# Designing a minibinder for YsiG

The target is the UPF0213 protein YsiG from Lactococcus lactis subsp. lactis.

Target sequence: MNQYFTYILQCSDKTLYCGYTTDLEKRLATHNSGKGAKYTKTRLPVKLLASVDFDNKNDAMSCEWWFKHKLVRKQKLSLIKNDLIKEKFIEYLELKQKKNIHLK

Starting binder: EEPSPSPAGEAELEEIFRLVGQDPRLVFQMYVLRQIRALRKNPGDAGKVRAVERLYEEFRRYARRHPGDDEVQLRAVRRYIARIERLLAQ

Folding the sequences together gives this model.
């Protein structure tokens, strides 16, 4: 277990919010107190659906970006249900790295 | 007979239910994160950190073999909390 987290919330309207934090428990409390992100403030309560830990900030932030921009809702929900977010993100990084090596 | 958490472990589990809901995987993940955070404040506990991490990964494998079965997974959560409590008491 590491110190950098990508986390996914379900908002009251059933939409998904993806964020980054170094303190998951504190961040959840901040969201539910109404002091979190603008998006979640109008969609309370929120509940945690998944959390993924990394040993560095870059990977946690890259995972957040990847989850937001490279997946459709069906894929997001499937990865959450099957506990495969970290594994699929690592697979994405390996394919991207392989592509970069080929292009160089 | 399955080991059960101490009264303190039960109280912590109930607090975590209120924080993250009753999804067994999220509940146990939050519990483990709390224990590791506390252990990392003391460098002499690095061995305990690794042992707790191994138990967490063992639980993840167990939970994956019982998809959607929250009752079975919650019983495992309680069993693994008891194992962690014994580990931390050593």
């Amino acid at each position: 277990m590491n110190q950098y987290f990508t986390y996914i919330l379900q908002c009251s309207d059933k939409t998904l919010y993806c964020g980054y934090t170094t303190d998951l428990e504190k961040r959840l409390a901040t969201h539910n107190s109404g002091k979190g992100a603008k998006y979640t403030k109008t969609r309370l309560p929120v509940k945690l659906l998944a959390s993924v830990d990394f040993d560095n900030k870059n990977d946690a932030m890259s995972c957040e970006w990847w989850f937001k921009h490279k997946l459709v809702r069906k894929q997001k929900l499937s990865l959450i249900k099957n506990d495969l977010i970290k594994e699929k993100f690592i697979e994405y990084l390996e394919l991207k790295q392989k592509k970069n090596i080929h292009l160089k | 007979e399955e080991p059960s958490p101490s009264p303190a472990g039960e109280a912590e589990l109930e607090e975590i239910f209120r924080l993250v809901g009753q999804d067994p995987r999220l509940v146990f993940q939050m519990y483990v994160l709390r224990q590791i955070r506390a252990l990392r404040k003391n460098p002499g506990d690095a061995g305990k950190v690794r042992a707790v991490e191994r138990l967490y990964e063992e639980f993840r494998r167990y939970a994956r073999r019982h998809p959607g079965d929250d009752e079975v997974q919650l019983r495992a959560v309680r069993r693994y909390i008891a194992r962690i409590e014994r580990l931390l008491a050593q």

All structures and binding effects described here are computed rather than measured.

## Trial 1: I36L + R40D

Is the I36L + R40D variant predicted to be the better binder? No, it is predicted to be worse, so the starting design remains the current lead.

On binder helix 2, L36 rests against target M1 as isoleucine does. Binder R40 hydrogen-bonds to the M1 backbone, whereas D40 only grazes target M1 and Q3. The short, acidic aspartate cannot replace arginine as a hydrogen-bond donor, which may contribute.

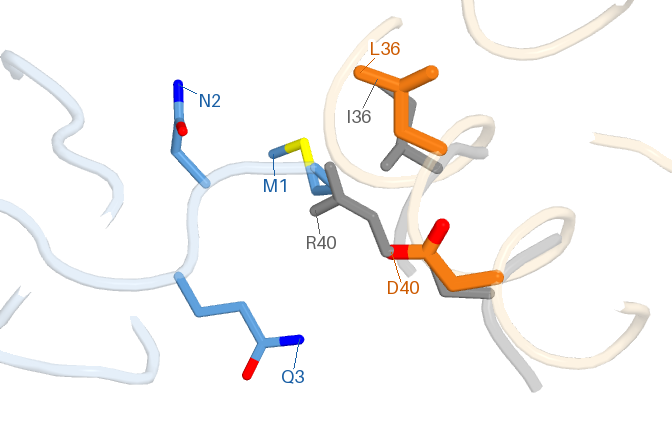
R40D and I36L beside target M1, N2 and Q3, with old side chains gray, new ones orange and target residues blue. Here and below, any dashes link polar atoms that lie close in one sampled model; the discussion ignores those that don't recur across predictions.

## Trial 2: M30N + R34K + Y56I

What is the verdict on M30N + R34K + Y56I? Strongly detrimental, by prediction, and the changes are dropped.

In the current lead, M30 lies against target L24 and E25, R34 forms a salt bridge with target E25, and Y56 on helix 3 contacts target M1. The variant cannot be placed reliably on the target. Polar asparagine may suit the leucine surface poorly, but no single change can be blamed.

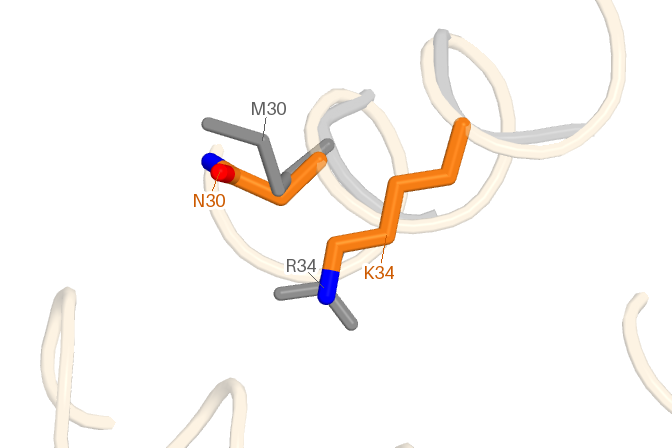
M30N and R34K, with the old binder laid onto the new pose and no target residues drawn.

## Trial 3: Q29N + L33F

After Q29N + L33F, does the binder hold the target more or less avidly? Far less avidly, the prediction says, so neither change stays.

On binder helix 2, Q29 hydrogen-bonds to the backbone of target S51, which the shorter asparagine hardly reaches. F33 keeps leucine's contacts with target M1 and F5 and adds target D23. However, binder M30 loses target L24, and binder I36 loses M1. Too little reach at 29 and too much bulk at 33 are both plausible causes.

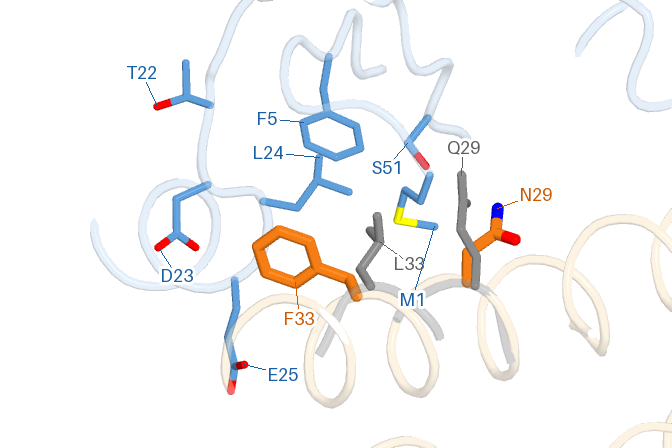
L33F and Q29N with target M1, F5, D23, L24, E25 and S51.

## Trial 4: R40W + Y56E + R64N

Is R40W + Y56E + R64N predicted to improve on the current lead? No, it is predicted to be much worse and is set aside.

Before the changes, binder R40 and Y56 engage target M1, while R64 on helix 3 bonds to the backbone of target D83 and pairs with target E87. The variant has no dependable modelled position. Removing a positive charge and adding a negative one on helix 3 may be unfavorable near those acidic residues.

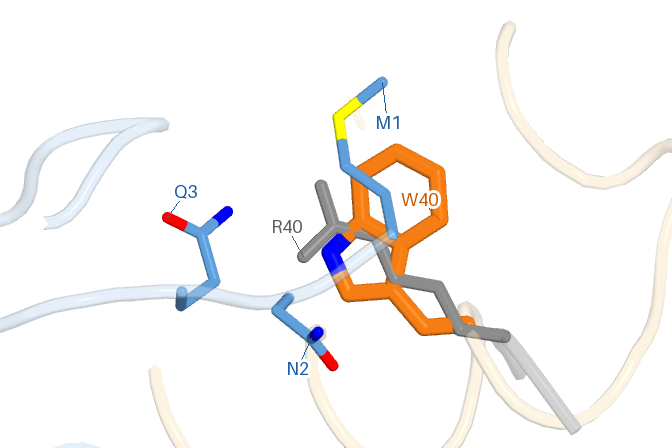
R40W beside target M1, N2 and Q3.

## Trial 5: L19H + V20W + R64K

How does L19H + V20W + R64K fare? The computed effect is detrimental, and the current lead stands.

On binder helix 1, H19 gives up leucine's contact with target E25. W20 reaches target E25, L28 and L48, where valine only skims the leucines. Binder K64 keeps the salt bridge to target E87 but loses arginine's bond to the backbone of target D83. Binder M30 also loses E25, and together the losses seem to outweigh the added contact.

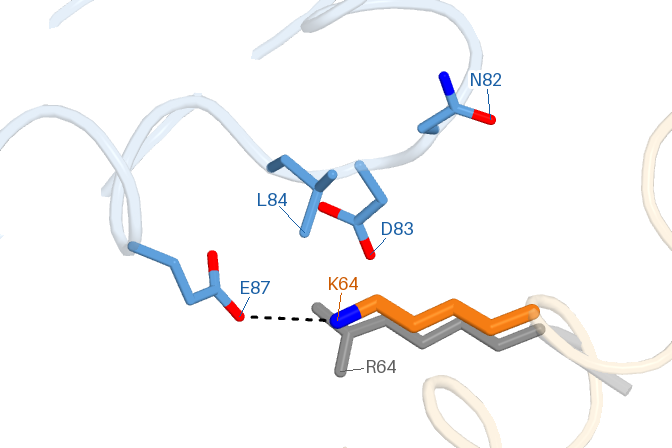
R64K with target N82, D83, L84 and E87.

## Trial 6: R25Q + L33W + R40L

Does R25Q + L33W + R40L tighten or loosen binding? It is predicted to loosen it greatly, and is not kept.

In the current lead, R25 bonds to the backbone of target I80 and K81, L33 sits against target M1 and F5, and R40 bonds to the M1 backbone. No trustworthy arrangement emerges for the variant. Tryptophan may crowd position 33, although replacing the arginines could matter as much.

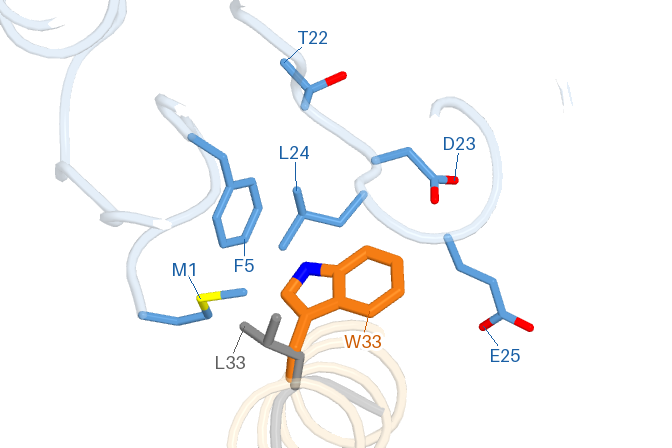
L33W among target M1, F5 and T22 to E25.

## Trial 7: L19Y + L33G

Is L19Y + L33G expected to bind better? No, it is expected to bind worse, so the current lead is unchanged.

Binder Y19 preserves the contact with target E25. G33, having no side chain, loses target F5 and scarcely meets target M1, while binder M30 loses target L24. The likely cost is a hydrophobic patch left uncovered.

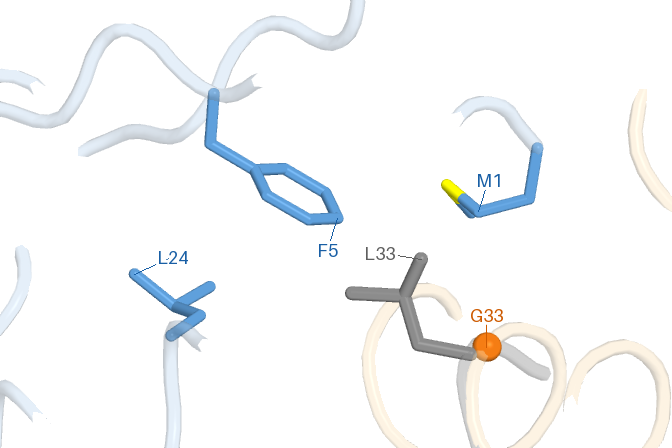
L33G with target M1, F5 and L24.

## Trial 8: Q29I + R34K + Y56K

What is the verdict on Q29I + R34K + Y56K? Highly detrimental in the computation, and the set is discarded.

Isoleucine's side chain cannot make the hydrogen bond from binder Q29 to target S51. Binder K34 retains the salt bridge with target E25, and binder K56 trades tyrosine's contact with target M1 for a salt bridge with target D53. The new charge pair apparently cannot make up for what is lost.

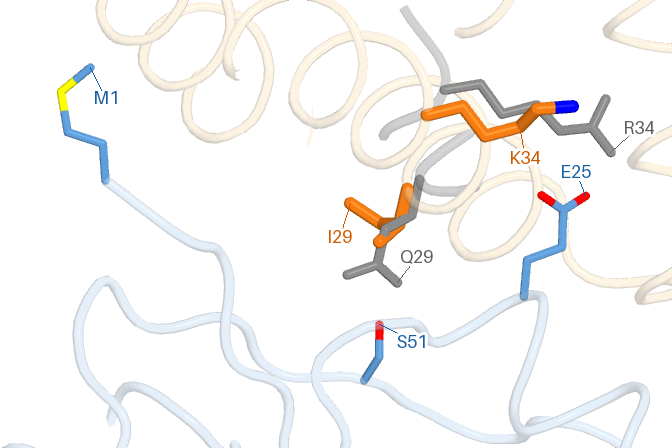
Q29I and R34K with target M1, E25 and S51.

## Trial 9: I36A + E53T + R60M

After I36A + E53T + R60M, is binding more or less avid? Less avid, as modelled, and none of the changes is retained.

Binder A36 nearly loses touch with target M1, while T53 on helix 3 maintains glutamate's hydrogen bond to the M1 backbone. Binder M60 lies against target D83 but lacks arginine's salt bridges to target D83 and E87. Lost charge pairing or the smaller side chain at 36 could be responsible.

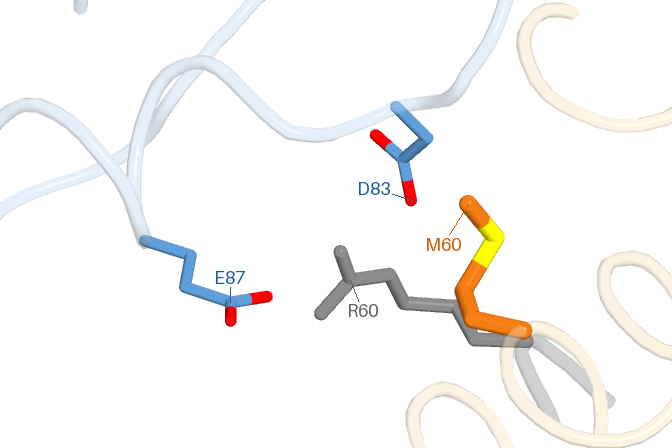
R60M beside target D83 and E87.

## Trial 10: R25F + L26A + R37K

Is R25F + L26A + R37K predicted to be the better binder? Yes, predicted slightly better, and it becomes the current lead.

On binder helix 2, F25 exchanges arginine's backbone bonds to target I80 and K81 for contact with target D83. K37 loses the salt bridge to target D23. A26 still meets target L48 and L49, but no longer A50.

Nearby, binder V20 gains contact with target L28 and a backbone-to-backbone hydrogen bond with target L48, and the binder's own D23 settles against target L49. The small alanine may let the chains approach more closely, though it is not tested alone.

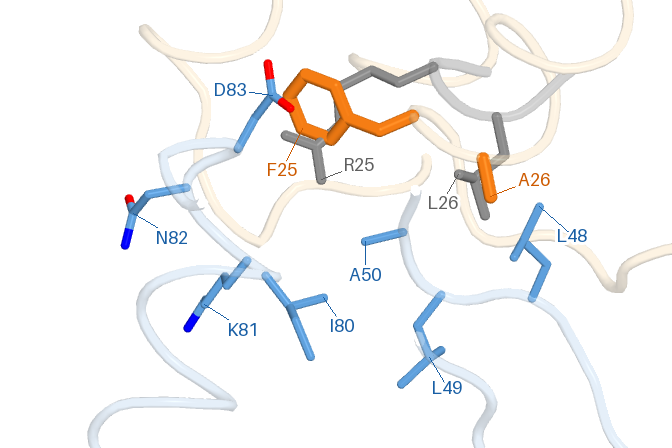
L26A and R25F with target L48 to A50 and I80 to D83.

## Trial 11: F25Y + L33I

How does F25Y + L33I fare? It is predicted to be neutral, so the current lead stays.

Binder Y25 meets target D83 as phenylalanine does. Binder I33 keeps target F5 but loses target M1, and binder I36, R40 and E53 lose their M1 interactions too. That this costs so little suggests the hold on the target's first residue is partly dispensable.

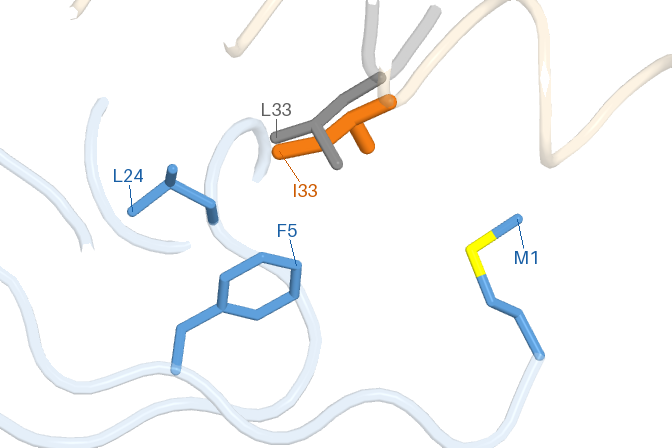
L33I with target M1, F5 and L24.

## Trial 12: M30I + Y62F + R83K

Does M30I + Y62F + R83K make binding more or less avid? More avid, by prediction, and all three changes carry forward.

Binder I30 keeps methionine's contacts with target L24 and E25 and adds target L48, while binder V20 loses target L28. Binder positions 62 and 83, on helices 3 and 4, have no lasting contact with the target before or after. A better fit of branched isoleucine against the leucines is the simplest reading, but the other changes may help indirectly.

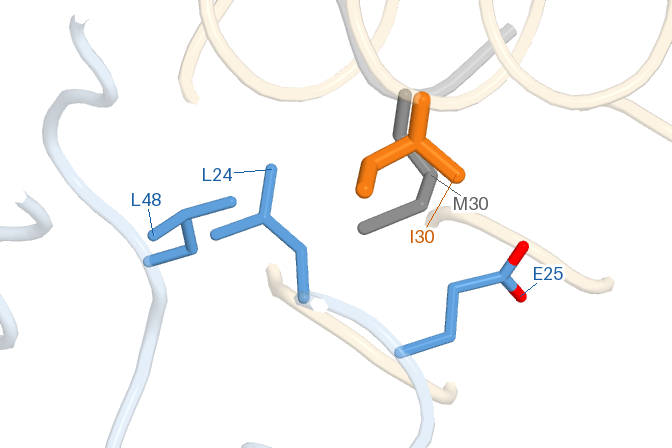
M30I with target L24, E25 and L48.

## Trial 13: V20W + R34Y + I36F

Is V20W + R34Y + I36F expected to beat the current lead? No, it is predicted to be far worse and is dropped.

In the current lead, V20 pairs its backbone with target L48, R34 forms a salt bridge with target E25, and I36 touches target M1. The variant's placement is too uncertain for its contacts to be read. The large rings may obstruct a close fit, and tyrosine cannot supply arginine's charge.

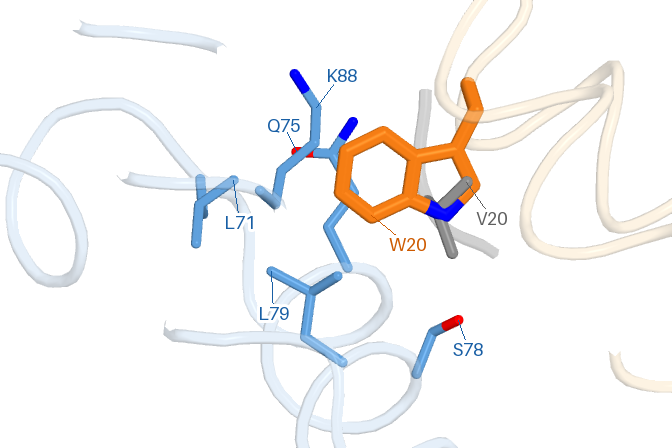
V20W, with the old binder laid onto the new pose and target L71, Q75, S78, L79 and K88 drawn.

## Trial 14: A26V + I36N + R40M

What is the verdict on A26V + I36N + R40M? Severely detrimental, as modelled, and the current lead holds.

Binder V26 touches target L49 as well as L48, but binder V20 loses its backbone bond and contact with L48, and binder D23 leaves L49. N36 and M40 only brush target M1. This fits the idea that position 26 needs to be small, although the other changes may share the blame.

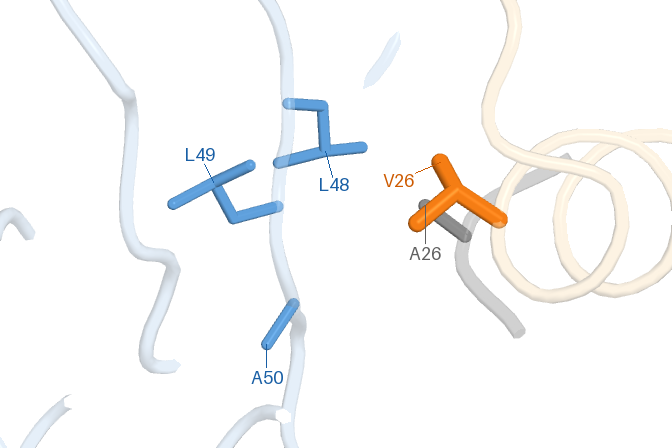
A26V beside target L48, L49 and A50.

## Trial 15: D23N + E53F + R64K

Does D23N + E53F + R64K strengthen or weaken binding? It is predicted to weaken it sharply, and is not carried forward.

In a binder loop, N23 hydrogen-bonds to the backbone of target L49, a residue that aspartate simply leans on. Binder F53 touches target M1, but binder positions 53 and 40 lose their bonds to its backbone. Binder K64 still pairs with target E87, yet loses the backbone bond and salt bridge to target D83. As in trial 5, lysine appears to be an incomplete substitute for arginine's broad, branched tip.

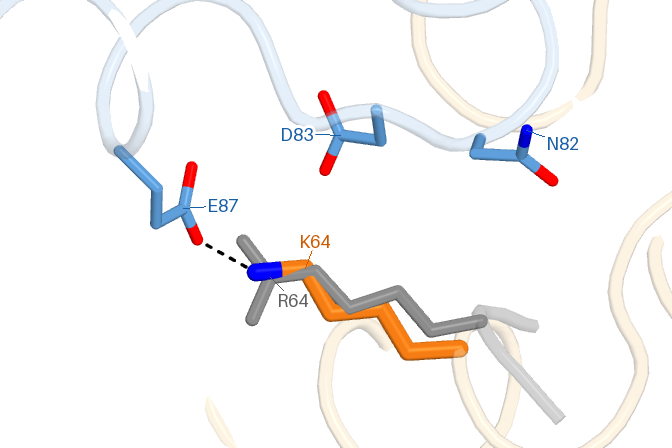
R64K with target N82, D83 and E87.

## Trial 16: D23E + F25R

Is D23E + F25R predicted to be the better binder? Yes, predicted better, and both changes are kept.

Binder E23 maintains the loop's contact with target L49. The restored R25 regains its hydrogen bonds to the backbone of target I80 and K81 while touching target D83, as phenylalanine does. Arginine probably helps by offering both a long contact surface and hydrogen-bond donors, though the longer glutamate may also contribute.

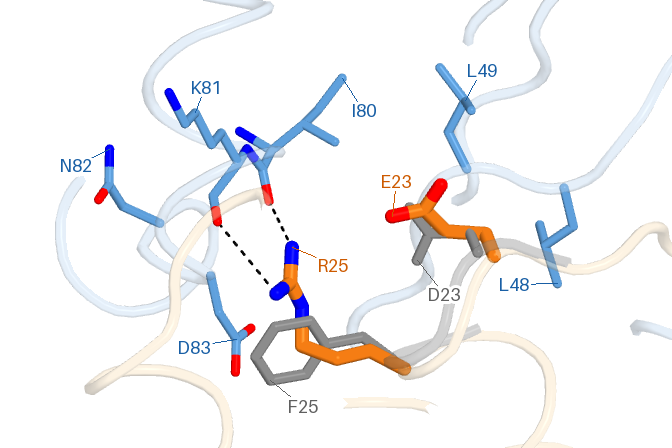
F25R and D23E with target L48, L49 and I80 to D83.

## D23E + L26A + M30I + R37K + Y62F + R83K

The design from trial 16 is the best overall, and is predicted to bind far better than the starting binder.

Final sequence: EEPSPSPAGEAELEEIFRLVGQEPRAVFQIYVLRQIKALRKNPGDAGKVRAVERLYEEFRRFARRHPGDDEVQLRAVRRYIAKIERLLAQ

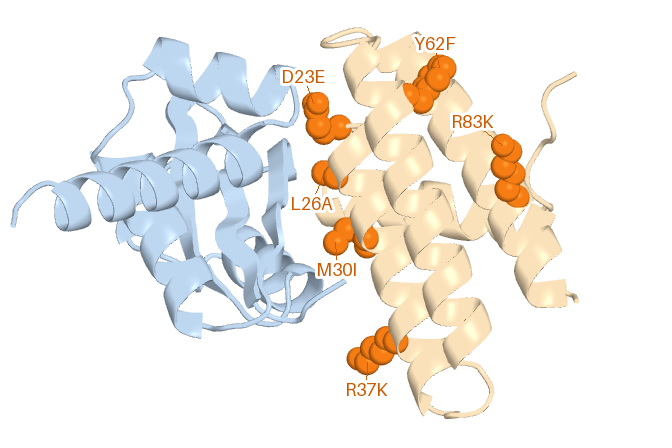
The whole final complex, with the target pale blue, the binder pale orange and side chains that differ from the start as orange spheres.

## What YsiG wants from a binder

Binder helix 2 carries most of the modelled interface. Every trial combines changes, so preferences at single positions are inferences.

The predictions favor medium-sized hydrophobic side chains at the center: isoleucine at binder position 30 against target L24 and L48, and leucine or isoleucine at 33 against target F5. They also favor alanine at 26, which seems to leave room for binder V20 to pair with the backbone of target L48, and for binder E23 to meet target L49.

Around that center, they favor long polar side chains. Binder Q29 reaches the backbone of target S51, and binder R25 that of target I80 and K81. Binder R34 pairs with target E25, and binder R60 and R64 with target D83 and E87. Binder V32, I36, R40, E53 and Y56 surround target M1, although some of those contacts appear expendable.

The predictions argue against large aromatics at binder positions 20 and 33, glycine at 33, asparagine at 30, shorter side chains at 29, and replacing Y56 or the arginines at 40, 60 and 64. Several variants gain contacts and still lose predicted affinity, so weigh each new contact against what it displaces.